A binder for cytochrome c from Campylobacterales faces a surface of mixed chemistry. Valine, isoleucine and proline side chains lie among lysines, a glutamate and polar amides, so covering the nonpolar patches must be reconciled with leaving the polar groups a partner or access to water.

The target sequence: MTVVTPDGETLYKVCASCHGQKAEKEALGKSQVIAGWDKERIITAMNGYKDGTYGGIMKNIMKPQVETKTDEEIEILATYISNIK

The starting design, a helical minibinder of 74 residues: GPLGPASREMADAVYEMFAEMARTARRDRELVIVEQGLYTYRKLRRDPDLAPYAALPEVRRLVRELRRLRRRLQ

Predicted structure:
Amino acid sequence: MTVVTPDGETLYKVCASCHGQKAEKEALGKSQVIAGWDKERIITAMNGYKDGTYGGIMKNIMKPQVETKTDEEIEILATYISNIK
Amino acid sequence: GPLGPASREMADAVYEMFAEMARTARRDRELVIVEQGLYTYRKLRRDPDLAPYAALPEVRRLVRELRRLRRRLQ
């Protein structure tokens, strides 16, 4: 068995349940729509959720989604999201 | 507290999150989605501020669905 870092599409499947297939939804009716965010903004937000310093009332909902991701996975995911048309 | 205006907003958000996770897990049949949902449930149940929302009957029904999906996908 080869250890493979999942690609962005696979990593995004977890996110799509709330953010939509094209990142077009306000997650849970509370988040900003993240379609159109650049990579750096997404990375900053994800790292902020991971360390608990970002987000308002919903931060404790997002933290479990992100805290299992490595820095490499966050970069892959952010690249994927930033390139969604 | 859990029953104030912010508490209703949080209760709706927790329910909607698990409902979307369950719907997506059924549609895509991906173990990674199911496992993320169950991990999230465990974390919410262990947080004193969020545990009341995770304990809601409608949320627990969705978590049971995720567990059934896990058994079928494993």

All structures here are computer models, and all binding outcomes are predictions drawn from them. Each mutant is built on, and compared with, the best design so far, called the working design.

At the outset, the binder's first helix lies against target residues Ser17, Leu28, Lys30, Ile57, Met58 and Ile61. Its second helix runs from the target's Lys13 and Val14 to the stretch between Pro64 and Thr68.

Problem. If we put isoleucine in place of Glu16 and proline in place of Tyr39, does the binder hold on to the target any differently?

Solution. Yes, it is predicted to lose hold, and the working design stands. Glu16, in the first helix, only grazes the target's Leu28, whereas Tyr39, in the second, rests on Pro64, Glu67 and Thr68 and hydrogen-bonds to Glu67. The mutant cannot be placed reliably on the target. Proline removes the ring and tends to disrupt helices, making it the likelier cause, though the swaps are not separated.

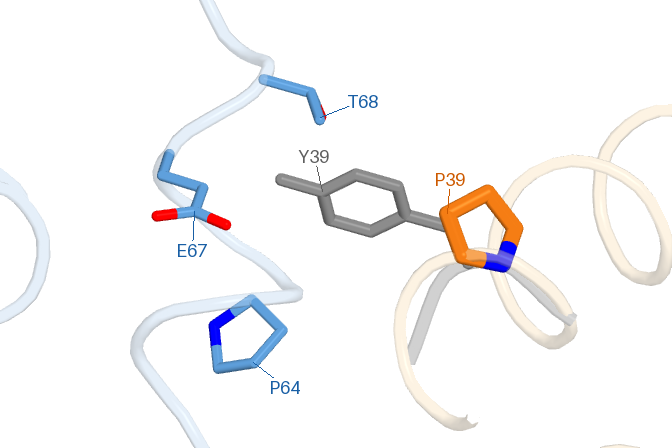
Proline in place of Tyr39, laid onto the earlier pose near target Pro64, Glu67 and Thr68, with the old side chain gray, the new one orange and target residues blue. These views use one predicted model apiece and draw its polar contacts as dashes; the description keeps to bonds found in a majority of the models.

Problem. Determine whether binding rises with isoleucine in place of Thr40.

Solution. No, predicted binding stays flat, so threonine remains. In the second helix, Thr40 touches the target's Pro64 and hydrogen-bonds to Gln65. Isoleucine lies against both but cannot make that bond. The binder's Met10 and Ala13 gain contacts while Tyr39 and Lys43 lose some, and these changes may cancel.

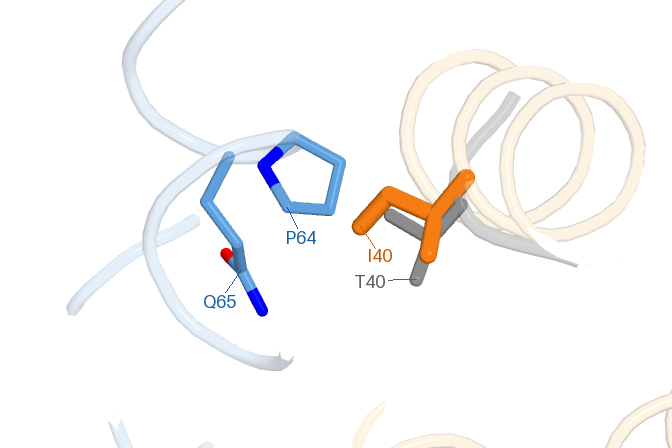
Isoleucine in place of Thr40, beside target Pro64 and Gln65.

Problem. Say we engineer threonine in place of Ala13. Gain, loss or no real change in binding?

Solution. A predicted gain, and this mutant becomes the working design. Ala13, in the first helix, touches the target's Met58; threonine instead meets Lys30 and Ile61. Its short, branched side chain plausibly fills the space between the isoleucine and the hydrocarbon stem of the lysine.

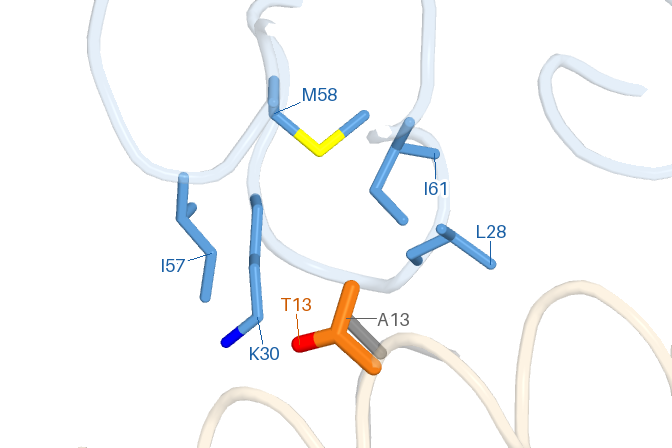
Threonine in place of Ala13, among target Leu28, Lys30, Ile57, Met58 and Ile61.

Problem. Predict the effect of glutamate in place of Tyr39 on complex formation.

Solution. Complex formation is predicted to be disfavored, and tyrosine stays. Glutamate keeps none of the tyrosine's contacts with the target's Pro64, Glu67 and Thr68. The binder's Thr24 and Gln36 also lose hydrogen bonds, although Lys43 gains one. Losing the ring probably matters, and a negative charge near the target's Glu67 may add repulsion.

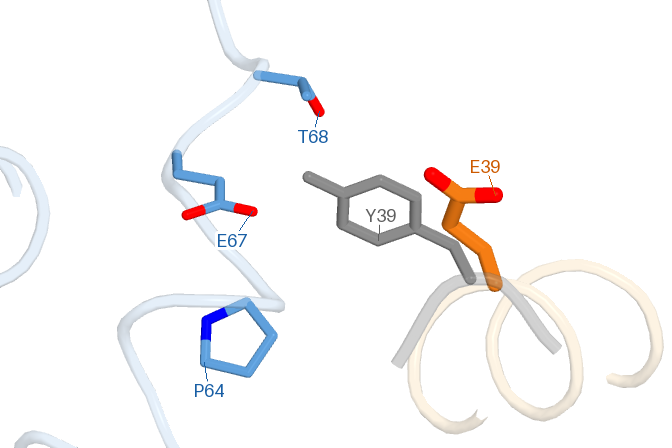
Glutamate in place of Tyr39, near target Pro64, Glu67 and Thr68.

Problem. Does the mutant with tryptophan in place of Ile33 grip the target more tightly?

Solution. Seemingly not; its predicted grip loosens greatly, and the swap is dropped. Ile33, early in the second helix, sits against the target's Lys13 and Val14. With tryptophan, modelling finds no dependable arrangement of the complex, suggesting that the large double ring does not fit where isoleucine does.

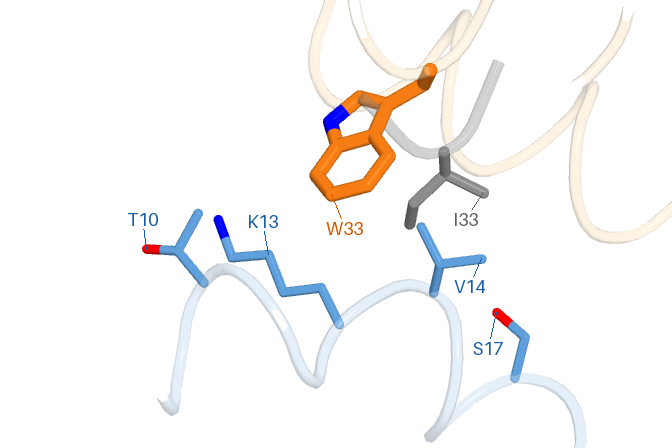
Tryptophan in place of Ile33, with target Thr10, Lys13, Val14 and Ser17.

Problem. If we put glutamine in place of Glu20, does the binder's hold change?

Solution. Not really; the predicted hold is as before, and glutamate is kept. Glu20, in the first helix, leans on the target's Ser17. Glutamine only brushes Ser17, Cys18 and Leu28, while the binder's Glu16 settles against Leu28. The charge at position 20 appears to contribute little.

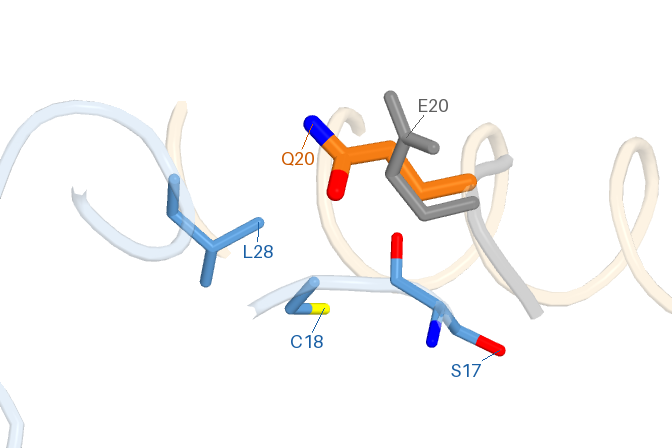
Glutamine in place of Glu20, near target Ser17, Cys18 and Leu28.

Problem. Determine whether binding rises with tyrosine in place of Lys43.

Solution. Yes, predicted binding rises sharply, and the swap joins the working design. Lys43, in the second helix, forms a salt bridge with the target's Glu67. Tyrosine gives that up and lies across Lys63, Pro64 and Glu67. An exposed ion pair competes with water and is often worth little, whereas a ring can cover the proline and the neighboring side-chain stems. That coverage apparently also outweighs the lost contact between binder Met17 and target Leu28.

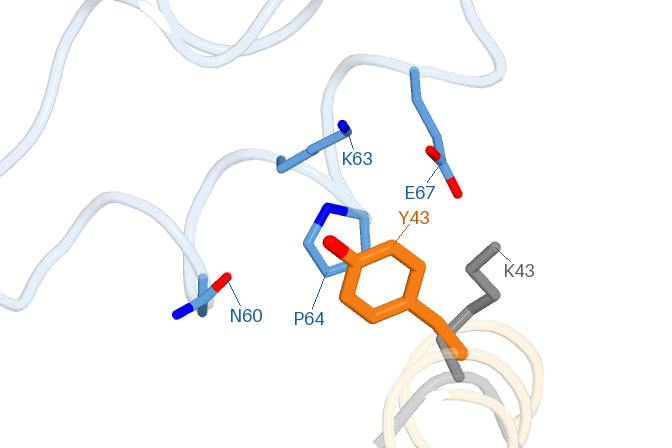
Tyrosine in place of Lys43, with target Asn60, Lys63, Pro64 and Glu67.

Problem. Say we engineer leucine in place of Glu20 and isoleucine in place of Tyr39. Gain, loss or no real change?

Solution. A predicted loss, so neither is kept. Leucine fits against the target's Ser17 and Cys18, which Glu20 now only skims. Isoleucine, however, scarcely reaches Pro64 and gives up the tyrosine's contacts with Glu67 and Thr68. The binder's Thr24 also loses its hydrogen bond to Ser17. Either swap could contribute, but the result agrees with the cost of removing Tyr39 alone.

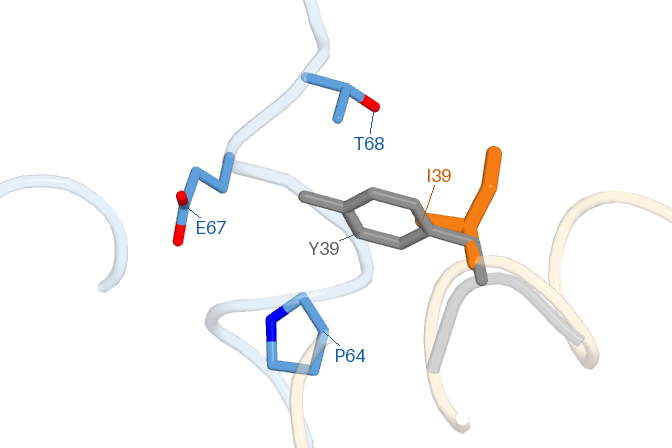
Isoleucine in place of Tyr39, near target Pro64, Glu67 and Thr68.

Problem. Predict how phenylalanine in place of Leu44, together with arginine in place of Glu58, affects complex formation.

Solution. Complex formation is predicted to be favored, and both swaps enter the working design. In the second helix, Leu44 hardly reaches the target's Asn60; phenylalanine rests against it, and the binder's Tyr43 gains a hydrogen bond to the same asparagine. Position 58, in the fourth helix, makes no lasting target contact with either side chain. The contacts point to the ring, but an indirect effect of the charge reversal cannot be excluded.

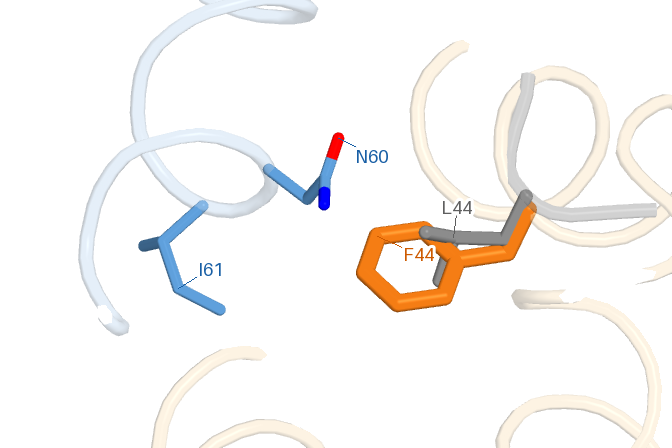
Phenylalanine in place of Leu44, beside target Asn60 and Ile61.

Problem. Does the mutant with aspartate in place of Thr13 hold on more tightly?

Solution. Seemingly not; the modelled grip loosens, and threonine stays. Thr13 now touches the target's Lys30, Ile57 and Ile61. Aspartate forms a salt bridge with Lys30 but leaves both isoleucines, and the binder's Glu9 and Met10 lose Ile57 too. The ion pair seems poor payment for that nonpolar contact.

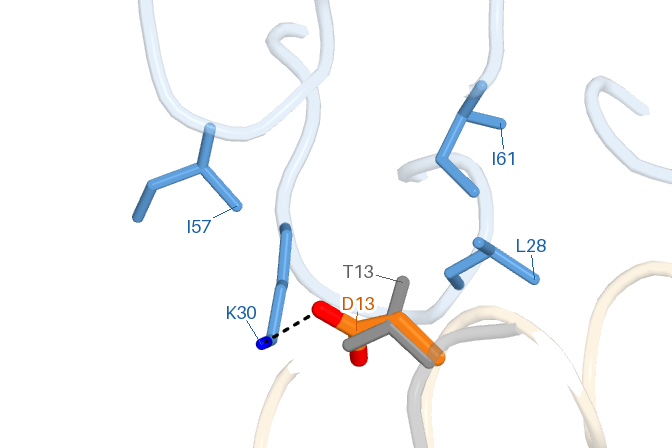
Aspartate in place of Thr13, among target Leu28, Lys30, Ile57 and Ile61.

Problem. If we put aspartate in place of Glu20, does the binder hold on any differently?

Solution. Not really; the prediction is much the same, and Glu20 remains. Both acids merely graze the target's Ser17, Cys18 and Leu28, so shortening the side chain probably sacrifices little. The binder's Thr24 loses its hydrogen bond to Ser17 without evident cost.

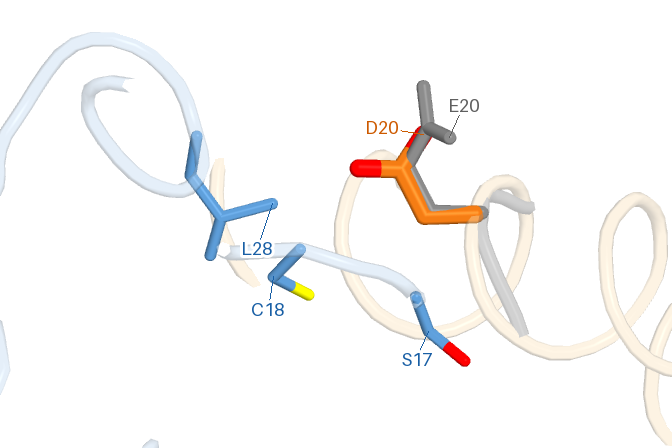
Aspartate in place of Glu20, near target Ser17, Cys18 and Leu28.

Problem. Determine whether binding rises with glycine in place of Asp28.

Solution. No, computed binding stays level, and the swap is not adopted. Asp28, at the end of the first helix, has only a glancing contact with the target's loop residue Gln21. Glycine loses it, but so marginal a contact presumably supplies little.

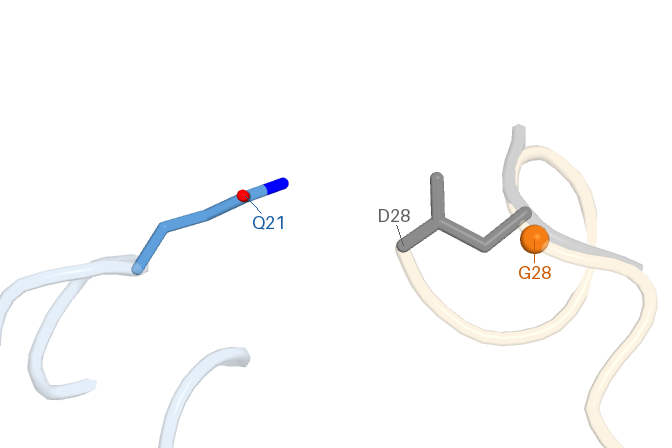
Glycine in place of Asp28, near target Gln21.

Problem. Say we engineer lysine in place of Arg27. Gain, loss or no real change?

Solution. No real change is predicted, so arginine stays. Arg27, also late in the first helix, just brushes the target's Gln21; lysine keeps the charge but makes no sustained contact. This edge of the interface appears to bear little load.

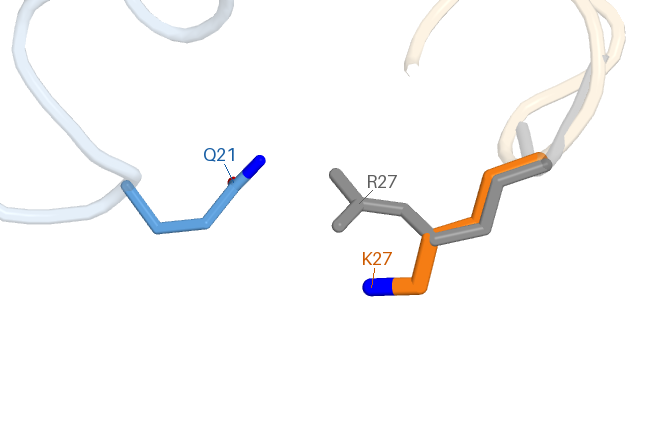
Lysine in place of Arg27, near target Gln21.

Problem. Predict the effect of arginine in place of Met10 on complex formation.

Solution. Complex formation is predicted to be disfavored, and methionine is retained. Both side chains reach from the first helix to the target's Ile57, so that contact alone does not explain the result. However, binder Glu9 loses Ile57, and binder Tyr43 loses its hydrogen bond to Asn60. A bulky charged group beside a nonpolar patch may unsettle the fit.

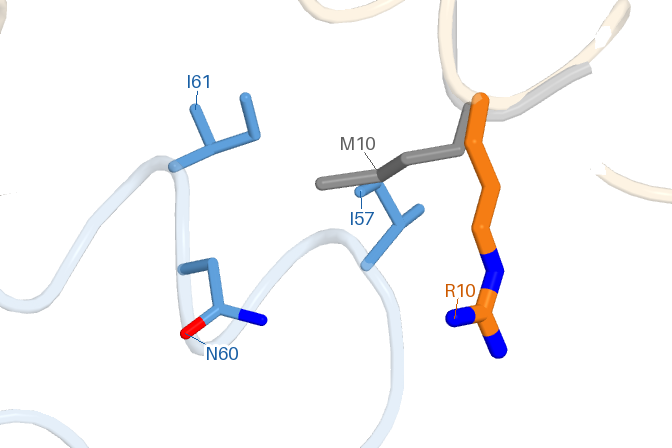
Arginine in place of Met10, with target Ile57, Asn60 and Ile61.

Problem. Does the mutant with glutamine in place of Thr13 grip more tightly?

Solution. Seemingly not; its predicted grip weakens, and it is set aside. Threonine's close fit with the target's Lys30, Ile57 and Ile61 gives way to faint contact with those residues and Leu28. The binder's Glu9 and Met10 lose Ile57, and Val32 loses Val14. Although uncharged, glutamine is probably too long and polar for this spot.

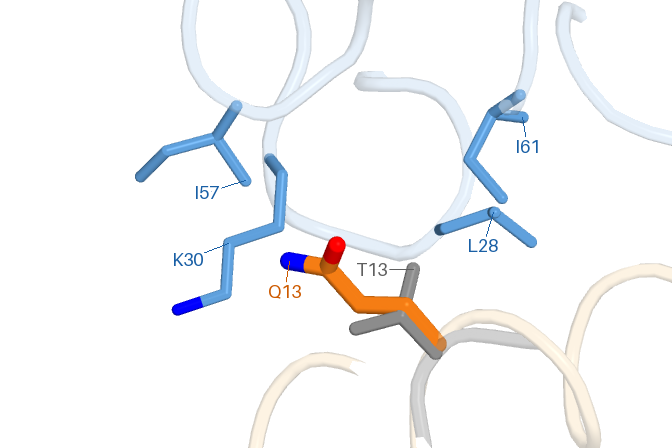
Glutamine in place of Thr13, among target Leu28, Lys30, Ile57 and Ile61.

Problem. If we put asparagine in place of Val32, does the binder's hold change?

Solution. Not really; the expected hold is similar, and valine stays. Val32, near the start of the second helix, rests on the target's Val14, while asparagine only skims Thr10 and Val14. This nonpolar contact seems dispensable, perhaps because the binder's Ile33 and Gln36 also cover Val14.

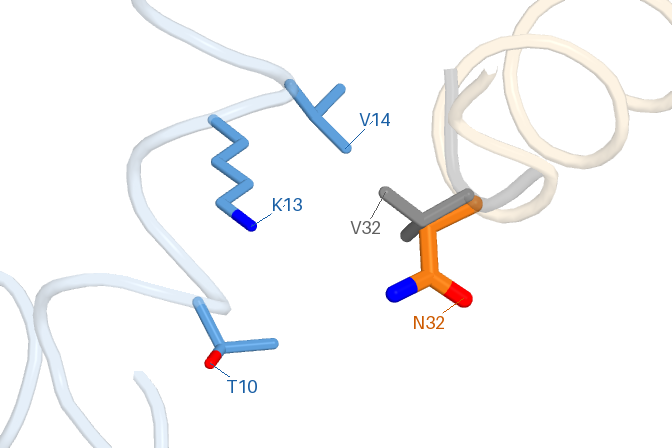
Asparagine in place of Val32, near target Thr10, Lys13 and Val14.

Problem. Determine whether binding rises with alanine in place of Thr13 and arginine in place of Tyr39.

Solution. No, predicted binding falls steeply, and both swaps are discarded. Alanine keeps the target's Ile61 but loses Lys30 and Ile57. Arginine touches only Thr68 and, despite its charge, forms no salt bridge with Glu67. The binder's Tyr43 also loses its hydrogen bond to Asn60. Both helices give up contacts, so the damage may well be shared.

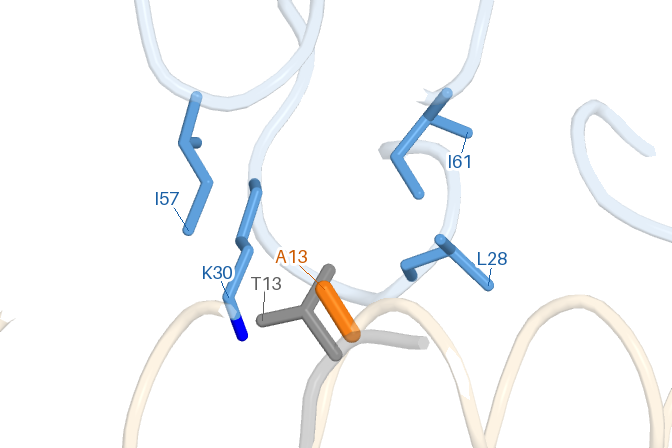
Alanine in place of Thr13, among target Leu28, Lys30, Ile57 and Ile61.

Problem. Say we engineer serine in place of Phe44. Gain, loss or no real change?

Solution. A large predicted loss, so phenylalanine remains. Phe44 lies against the target's Asn60, and with serine the complex has no trustworthy modelled position. Leucine does allow a complex despite hardly touching Asn60, so nonpolar bulk here may also support the binder's own fold.

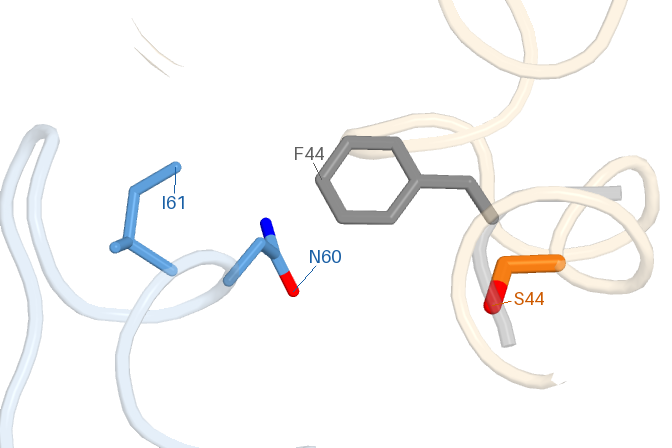
Serine in place of Phe44, laid onto the earlier pose near target Asn60 and Ile61.

The best design overall carries threonine in place of Ala13, tyrosine in place of Lys43, phenylalanine in place of Leu44 and arginine in place of Glu58. It is predicted to bind far better than the start, with a confidently modelled interface.

Its sequence: GPLGPASREMADTVYEMFAEMARTARRDRELVIVEQGLYTYRYFRRDPDLAPYAALPRVRRLVRELRRLRRRLQ

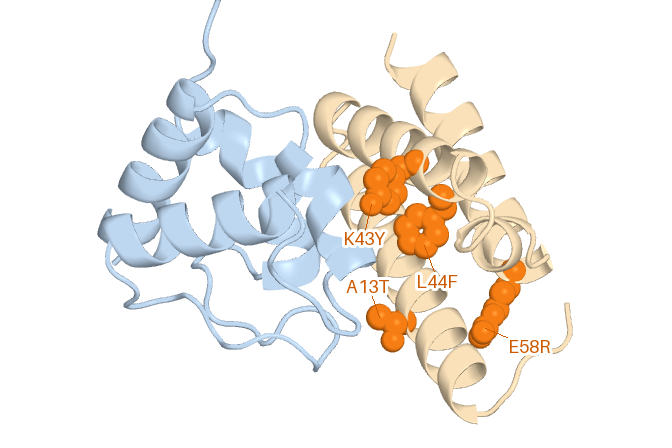
The final complex, with the target pale blue, the binder pale orange and the side chains that differ from the start as orange spheres.

For this target, the predictions favor aromatic side chains along the binder's second helix. Tyr39 and Tyr43 cover the target's surface around Pro64 and hydrogen-bond to Glu67 and Asn60, respectively, while Phe44 supplies nonpolar bulk beside Asn60. On the first helix, they favor compact threonine at position 13, against the target's Lys30, Ile57 and Ile61, and methionine over arginine at position 10. Position 33, facing the target's Val14, suits a moderately sized nonpolar residue such as isoleucine.

Binder positions 20, 27, 28, 32 and 40 tolerate the single swaps tried, and the value of Arg58 is unresolved. The predictions argue against removing Tyr39, crowding position 33, shrinking position 44 to serine, or putting a charged or long polar side chain at position 13. At both 13 and 43, they prefer a well-fitting neutral side chain to a salt bridge.